Student: Which surface of the target does this minibinder cover?

Tutor: A mostly helical patch near the C-terminus of 8-oxo-dGTP diphosphatase, where hydrophobic side chains lie among charged ones. Every structure and binding outcome here is a prediction from modeled complexes, not a measurement.

Student: The target sequence is MKRVHIVAGIIFNPEKKQIYITKRPDHAHKGGFWEFPGGKVEKNESAVDAIERELFEEIGIHDLRSEVFQHFDFDYSDKALSFDFFVVHSFIGTPFCKEGQQGRWVNVENLADYSFPEANIPVVKSVMKHFYFEK

The starting binder is SMNPEARRTLNRLIRIARGATPGERRRLAKMAARVIKFSPRAYEKTSDPRRQDALENAFDVAFDLLNFIILN

A model of the two together, with the target as the first chain:
Amino acid sequence: MKRVHIVAGIIFNPEKKQIYITKRPDHAHKGGFWEFPGGKVEKNESAVDAIERELFEEIGIHDLRSEVFQHFDFDYSDKALSFDFFVVHSFIGTPFCKEGQQGRWVNVENLADYSFPEANIPVVKSVMKHFYFEK
Amino acid sequence: SMNPEARRTLNRLIRIARGATPGERRRLAKMAARVIKFSPRAYEKTSDPRRQDALENAFDVAFDLLNFIILN
């Protein structure tokens, strides 16, 4: 089975109280989903290189200090996905959506108020639990 | 990880939500959202490990229920 490898960033502001999320400009459903910015890992590319490239391309930040927060697989009937979610502790630049997306700093306590794709929901839960229940 | 009692509670609430009217689902979703928001605040205010555990379990159940309702 061919596995598509996806990386995404959980990007904290300097105070570690807010996370930067983006909303797709293109949606074929009743409303736009919010997501953690990221994308596919390319051929011959490491996950670390992919998250650096994706966050620079999408929102203009670079020189990340990050680490893998959560990894999981998600299998559909016709494809398999692998996700690496990185916590981004610091970066250079000011996030700005470069591809027509909507971007937003949101308080971690309000993260559940935002609609995320089903595959991302466990990560949203884990981020909130880590922030509040795991000290 | 969710303890077995919390898992049983979640499964029962999901069955209730599957058979609920749209209005009943909205009320369940509102309750779940309040628990998600309030349980971390209550957790911060207590040092009792049993209450801390109960609050985290309540968060887990509410979070999963809310997202079940949103997706279905």
């Amino acid at each position: 089975m061919k596995r598509v490898h996806i990386v995404a960033g959980i990007i904290f502001n300097p105070e570690k109280k807010q996370i930067y999320i983006t909303k797709r400009p293109d949606h074929a459903h009743k409303g736009g989903f919010w997501e953690f910015p990221g994308g596919k890992v390319e051929k011959n590319e490491s996950a670390v290189d992919a998250i650096e490239r994706e966050l620079f391309e999408e929102i203009g930040i670079h020189d990340l200090r990050s680490e893998v927060f959560q990894h999981f697989d998600f299998d559909y009937s016709d494809k398999a996905l692998s996700f690496d979610f990185f916590v981004v502790h610091s970066f250079i630049g000011t996030p700005f959506c470069k591809e027509g997306q909507q971007g937003r700093w949101v308080n971690v306590e309000n993260l559940a108020d935002y609609s995320f794709p089903e595959a991302n929901i466990p990560v949203v839960k884990s981020v909130m639990k880590h922030f509040y229940f795991e000290k | 990880s969710m303890n077995p009692e919390a898992r049983r509670t979640l499964n029962r609430l999901i069955r209730i939500a599957r058979g609920a009217t749209p209005g009943e689902r909205r009320r369940l979703a509102k309750m779940a959202a309040r628990v998600i928001k309030f349980s971390p605040r209550a957790y911060e205010k207590t040092s009792d490990p049993r209450r801390q555990d109960a609050l985290e379990n309540a968060f887990d159940v509410a979070f999963d229920l809310l997202n079940f309702i949103i997706l279905n």

How do they meet?

Tutor: Through the binder's second and third helices. Its F59 and F63 lie against the target's I121, V124, K125, M128, K129 and F133, while its E56, D60 and D64 pair with those lysines. Residues numbered above 100 are always the target's. Each round makes replacements in the parent, the best binder so far.

Student: What happens with E to M at position 56 and F to Y at position 63?

Tutor: Computed binding goes down sharply. M56 still touches K129 and F133 but loses the salt bridge to K129. Y63 keeps the ring's contacts, adding A112 and a hydrogen bond to the I121 backbone. Losing the charge or burying a hydroxyl could be costly.

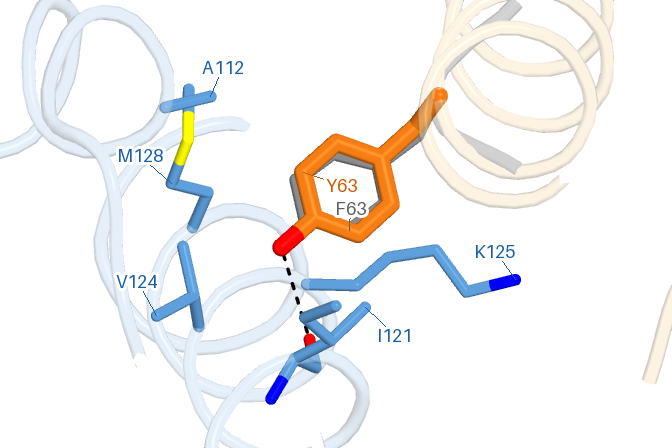
F to Y at position 63 near I121, V124 and K125, with the old side chain gray, the new one orange and target residues blue. Throughout, dashed lines are the polar contacts of just the one model drawn; the description keeps to bonds found in a majority of the models.

Student: R to E at position 50 and F to V at position 63?

Tutor: Down steeply, and no reliable complex is predicted. R50 has no lasting target contact, so I suspect valine is too small to cover I121, V124 and K125 as F63 does.

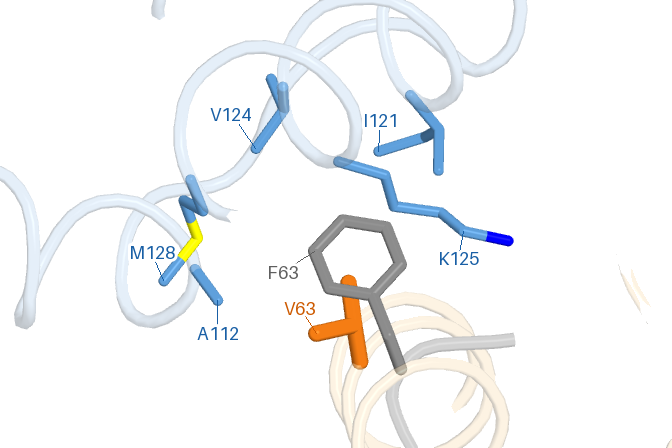
F to V at position 63, beside I121, V124 and K125.

Student: E to I at position 44, D to E at position 60 and L to F at position 71?

Tutor: Computed binding holds about level, so the parent stays. Position 44 gives up a marginal touch on Y132, E60 keeps both lysine salt bridges, and F71 adds I121 to its E118 contact. E56 loses K129, perhaps offsetting that gain.

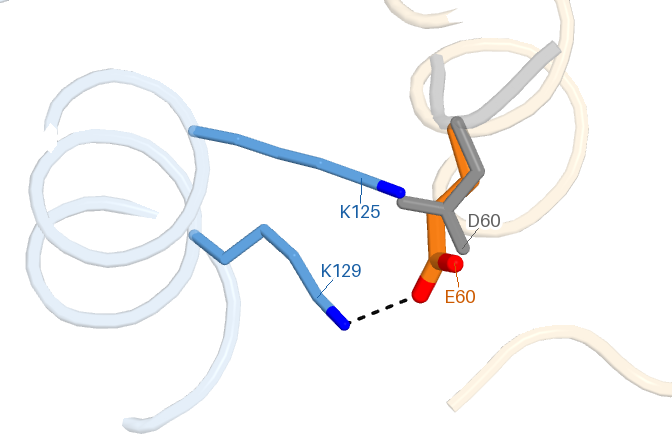
D to E at position 60, with K125 and K129.

Student: P to V at position 40 and E to D at position 56?

Tutor: A large fall in computed binding. V40 touches Y132 as proline does. The shorter D56 keeps its salt bridge but stops packing against K129, as does D60, so reach may matter alongside charge.

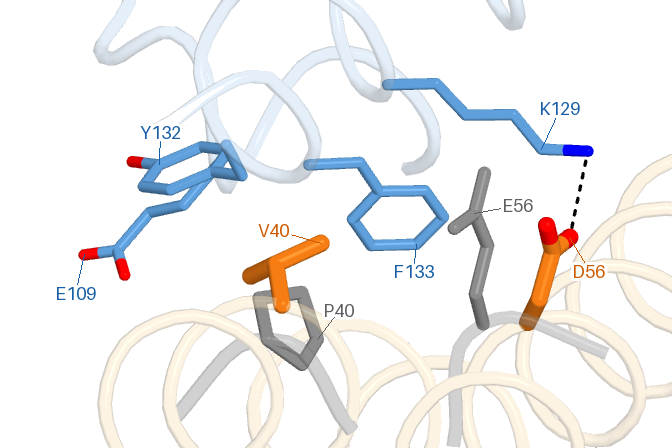
E to D at position 56 and P to V at position 40, near K129, Y132 and F133.

Student: Y to M at position 43 and N to L at position 67?

Tutor: Computed binding drops far, leaving the pose uncertain. The parent's Y43 rests on F133 and hydrogen-bonds to its backbone, which methionine's side chain cannot match. N67, beside I121, also loses its amide, so the cause is unresolved.

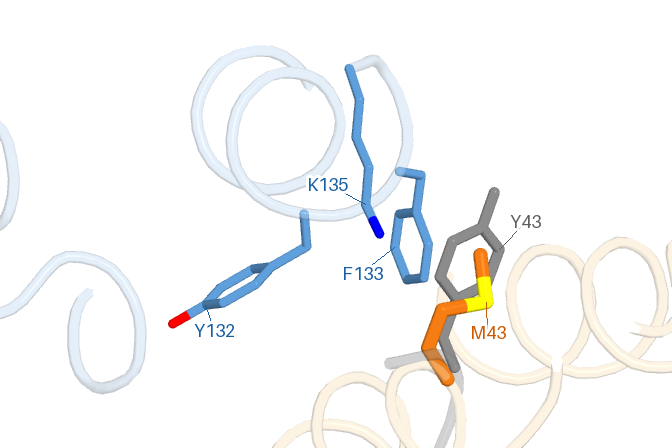
Y to M at position 43, overlaid on the parent's pose near Y132 and F133.

Student: S to A at position 39 and L to F at position 71?

Tutor: Computed binding goes up, and this becomes the parent. F71 again reaches I121 as well as E118. Position 39 loses a faint contact with F133, and Y43 loses its hydrogen bond. The broader ring may help, as may alanine's preference for helices; neither is tested alone.

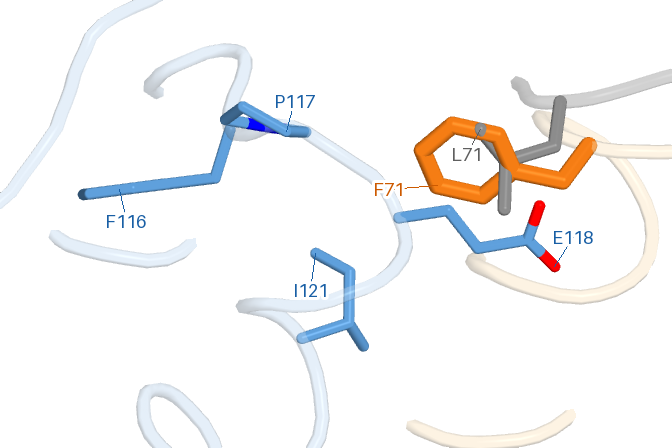
L to F at position 71, beside E118 and I121.

Student: K to R at position 37, F to W at position 63 and D to Y at position 64?

Tutor: It goes down heavily, with no dependable pose. In the parent, K37 bonds with N110 and D113, F63 covers I121 and V124, and D64 pairs with K125. Tyrosine cannot keep that charge pair, but all three side chains grow, so crowding is also possible.

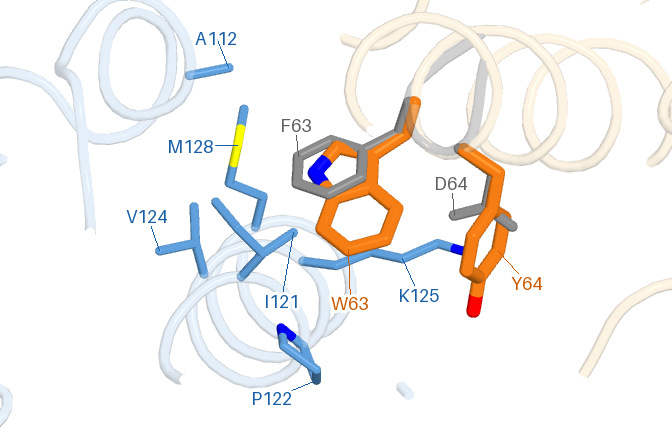
F to W at position 63 and D to Y at position 64, overlaid on the parent's pose near I121, V124 and K125.

Student: Y to L at position 43, E to R at position 56 and F to R at position 71?

Tutor: Computed binding ends up much lower. L43 keeps F133, and R71 keeps E118 and I121 while adding a hydrogen bond to the F116 backbone. R56 trades K129 for a salt bridge with E134. These new bonds apparently fail to repay the loss of two rings and an acid.

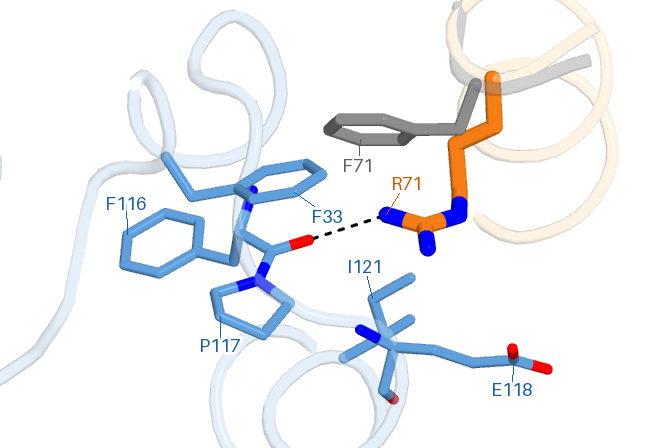
F to R at position 71 near F116, E118 and I121, with the parent overlaid on the new pose.

Student: Y to F at position 43, D to T at position 60 and D to V at position 64?

Tutor: Another steep drop in computed binding, without a trustworthy pose. F43 retains a ring for F133, so the likelier cause is removing two acids that pair with K125 and, for D60, K129.

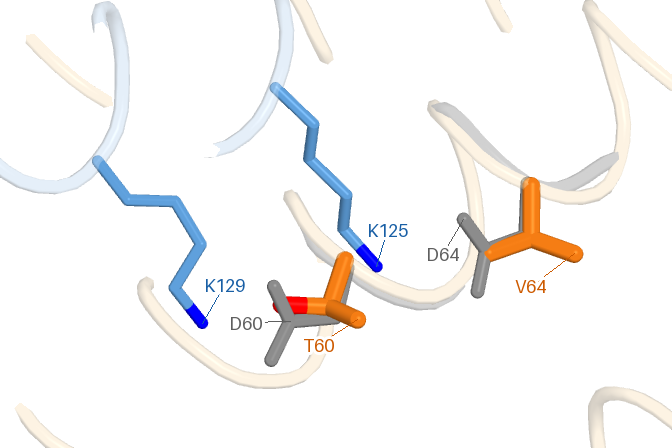
D to T at position 60 and D to V at position 64, overlaid on the parent's pose by K125 and K129.

Student: P to I at position 40 and F to D at position 63?

Tutor: Computed binding plunges, and the binder finds no clear placement. Isoleucine might disturb the Y132 contact, but a small charged group replacing the ring against I121 and V124 seems more damaging.

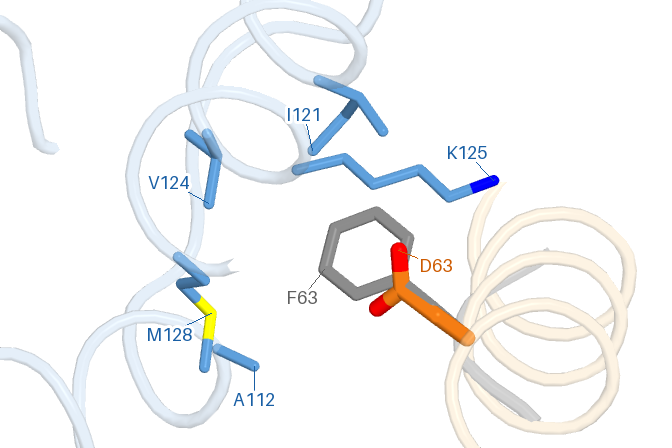
F to D at position 63, overlaid on the parent's pose near I121 and V124.

Student: Y to D at position 43, E to N at position 44 and F to D at position 71?

Tutor: Far down, again with an unreliable pose. E44 only grazes Y132, but the rings being replaced cover F133 and I121. D71 would also bring negative charge near E118, probably causing repulsion.

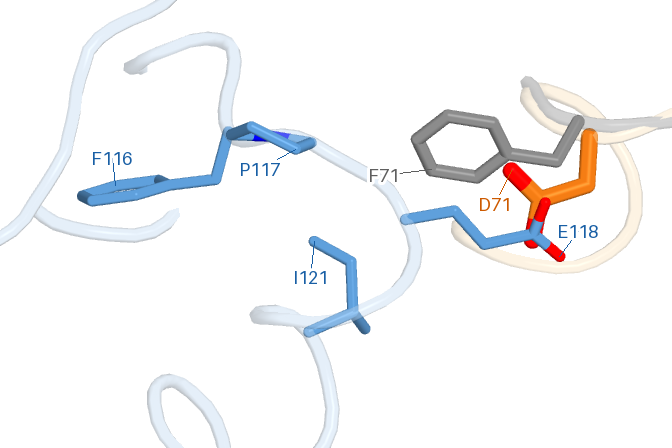
F to D at position 71, overlaid on the parent's pose beside E118 and I121.

Student: E to R at position 56 and F to L at position 59?

Tutor: Computed binding falls a long way, and no convincing complex emerges. Arginine puts positive charge where E56 pairs with K129, and leucine offers less surface than F59 to M128 and F133. Either could be responsible.

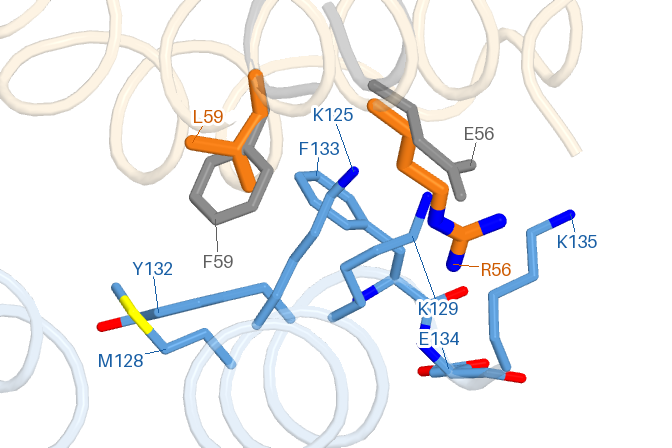
F to L at position 59 and E to R at position 56, overlaid on the parent's pose near M128, K129 and F133.

Student: I to K at position 14 and Y to H at position 43?

Tutor: Computed binding is essentially unchanged, and the parent remains. Position 14, on the first helix, has no lasting target contact either way. H43 lies on F133 as tyrosine does, suggesting a smaller ring can serve.

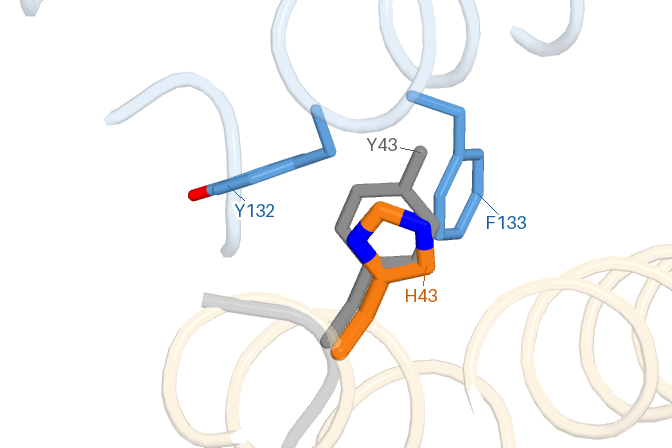
Y to H at position 43, with Y132 and F133.

Student: E to R at position 56, F to Q at position 59 and D to R at position 64?

Tutor: It goes down greatly, with no settled pose. Two acids paired with K129 and K125 turn positive, and a polar amide replaces the ring on M128 and F133. Repulsion and poorer packing plausibly combine.

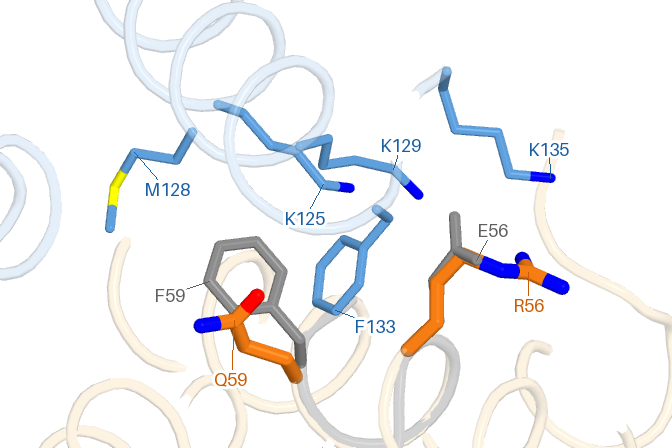
F to Q at position 59 and E to R at position 56, overlaid on the parent's pose near M128, K129 and F133.

Student: P to L at position 40, N to Q at position 67 and I to R at position 70?

Tutor: Up goes computed binding, giving a new parent. L40 extends beyond Y132 to E109 and F133, while Q67 keeps I121. Where I70 has no stable contact, R70 hydrogen-bonds to the backbone of A112, D113 and Y114. Arginine's long reach and multiple donors suit such a site, though the credit may be shared.

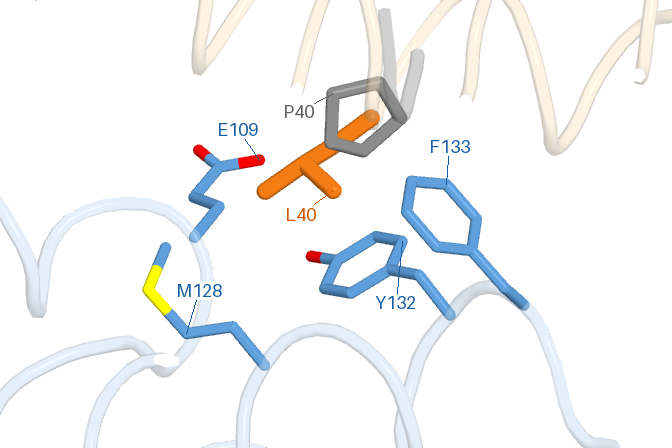
P to L at position 40, near E109, Y132 and F133.

Student: F to L at position 59, D to E at position 64 and R to H at position 70?

Tutor: Computed binding goes down markedly. L59 loses M128, E64 no longer pairs with K125 despite its charge, and H70 touches I121 instead of bonding to the backbone. Each loss could contribute.

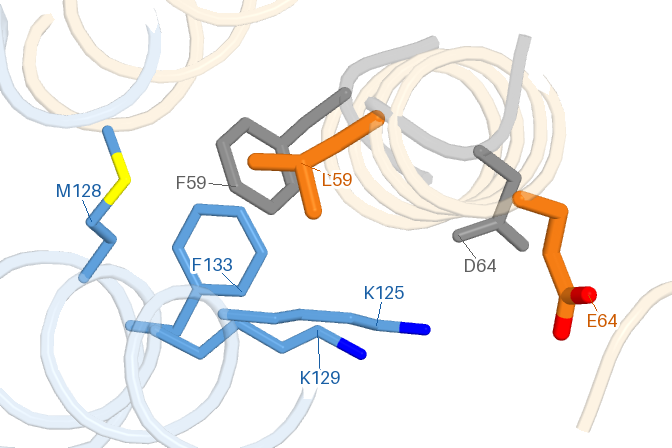
F to L at position 59 and D to E at position 64, near K125 and M128.

Student: E to D at position 56 and R to H at position 70?

Tutor: The decline in computed binding is large. D56 keeps its salt bridge but loses packing on K129 and F133. H70 touches D113 without arginine's backbone bonds, and K37 loses its salt bridge to D113. Both replacements may be too short.

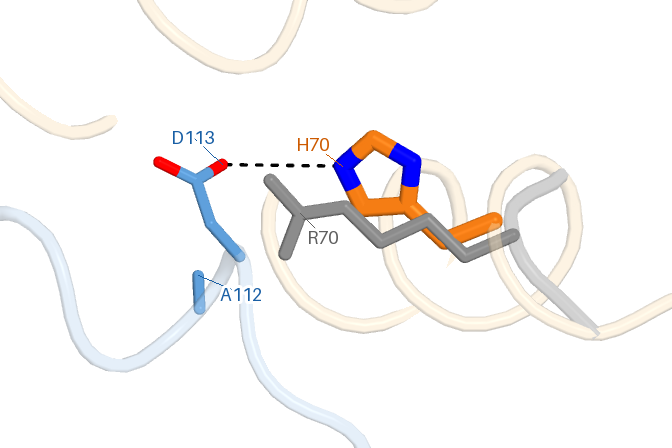
R to H at position 70 near A112 and D113, with the parent overlaid on the new pose.

Student: F to D at position 59 and R to Y at position 70?

Tutor: Computed binding sinks far below the parent's, and the pose is doubtful. Aspartate is a poor substitute for a ring against M128 and F133, and tyrosine probably cannot reproduce R70's backbone bonds.

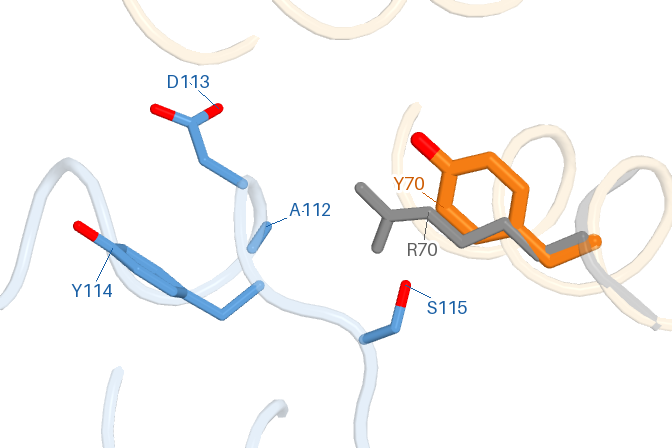
R to Y at position 70, overlaid on the parent's pose near A112, D113 and Y114.

Student: E to Q at position 56, F to W at position 63 and F to L at position 71?

Tutor: Computed binding barely moves, so the parent stands. Q56 keeps F133 but loses K129. W63 loses A112 yet still covers I121, V124, K125 and M128, and L71 keeps both E118 and I121. In this setting, neither tryptophan nor the missing salt bridge appears prohibitive.

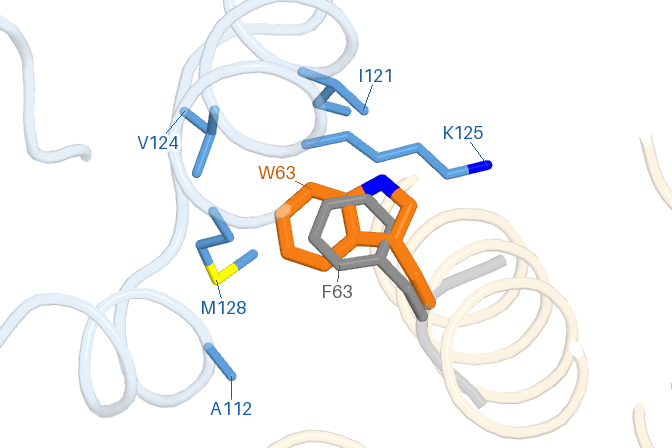
F to W at position 63, among I121, V124, K125 and M128.

Student: Which design is best overall?

Tutor: The current parent, with computed binding far above the start and a confidently predicted interface. It carries A39, L40, Q67, R70 and F71.

Its sequence is SMNPEARRTLNRLIRIARGATPGERRRLAKMAARVIKFALRAYEKTSDPRRQDALENAFDVAFDLLQFIRFN

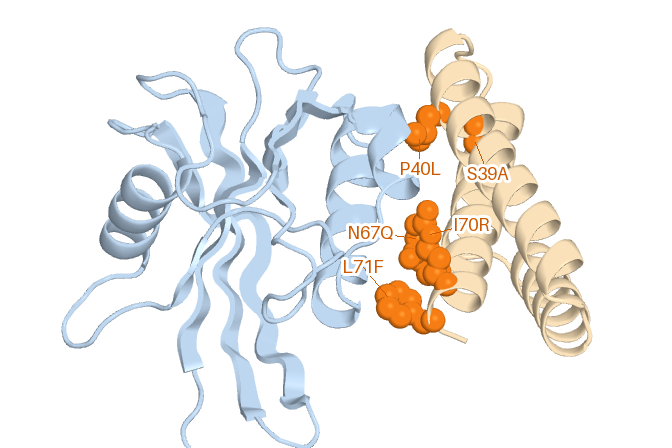
The final complex, with the target pale blue, the binder pale orange and side chains that differ from the start as orange spheres.

Student: So what does this target want from a binder?

Tutor: The predictions favor large hydrophobic rings in the center: F59 against M128 and F133, and F63, or possibly tryptophan, against I121 and V124. Around them they favor L40 and a ring at 43 by Y132 and F133, a hydrophobic residue at 71 by I121, and R70 reaching the backbone from A112 to Y114. Acids at 56, 60 and 64 complement K125 and K129, though glutamine at 56 can be tolerated, while K37 and R41 pair with D113 and E109.

They disfavor small or polar residues at 59 and 63, aspartate at 43, 56 or 71, arginine facing the lysines, and rings at 70. Since the replacements always come in groups, each of these preferences remains an inference.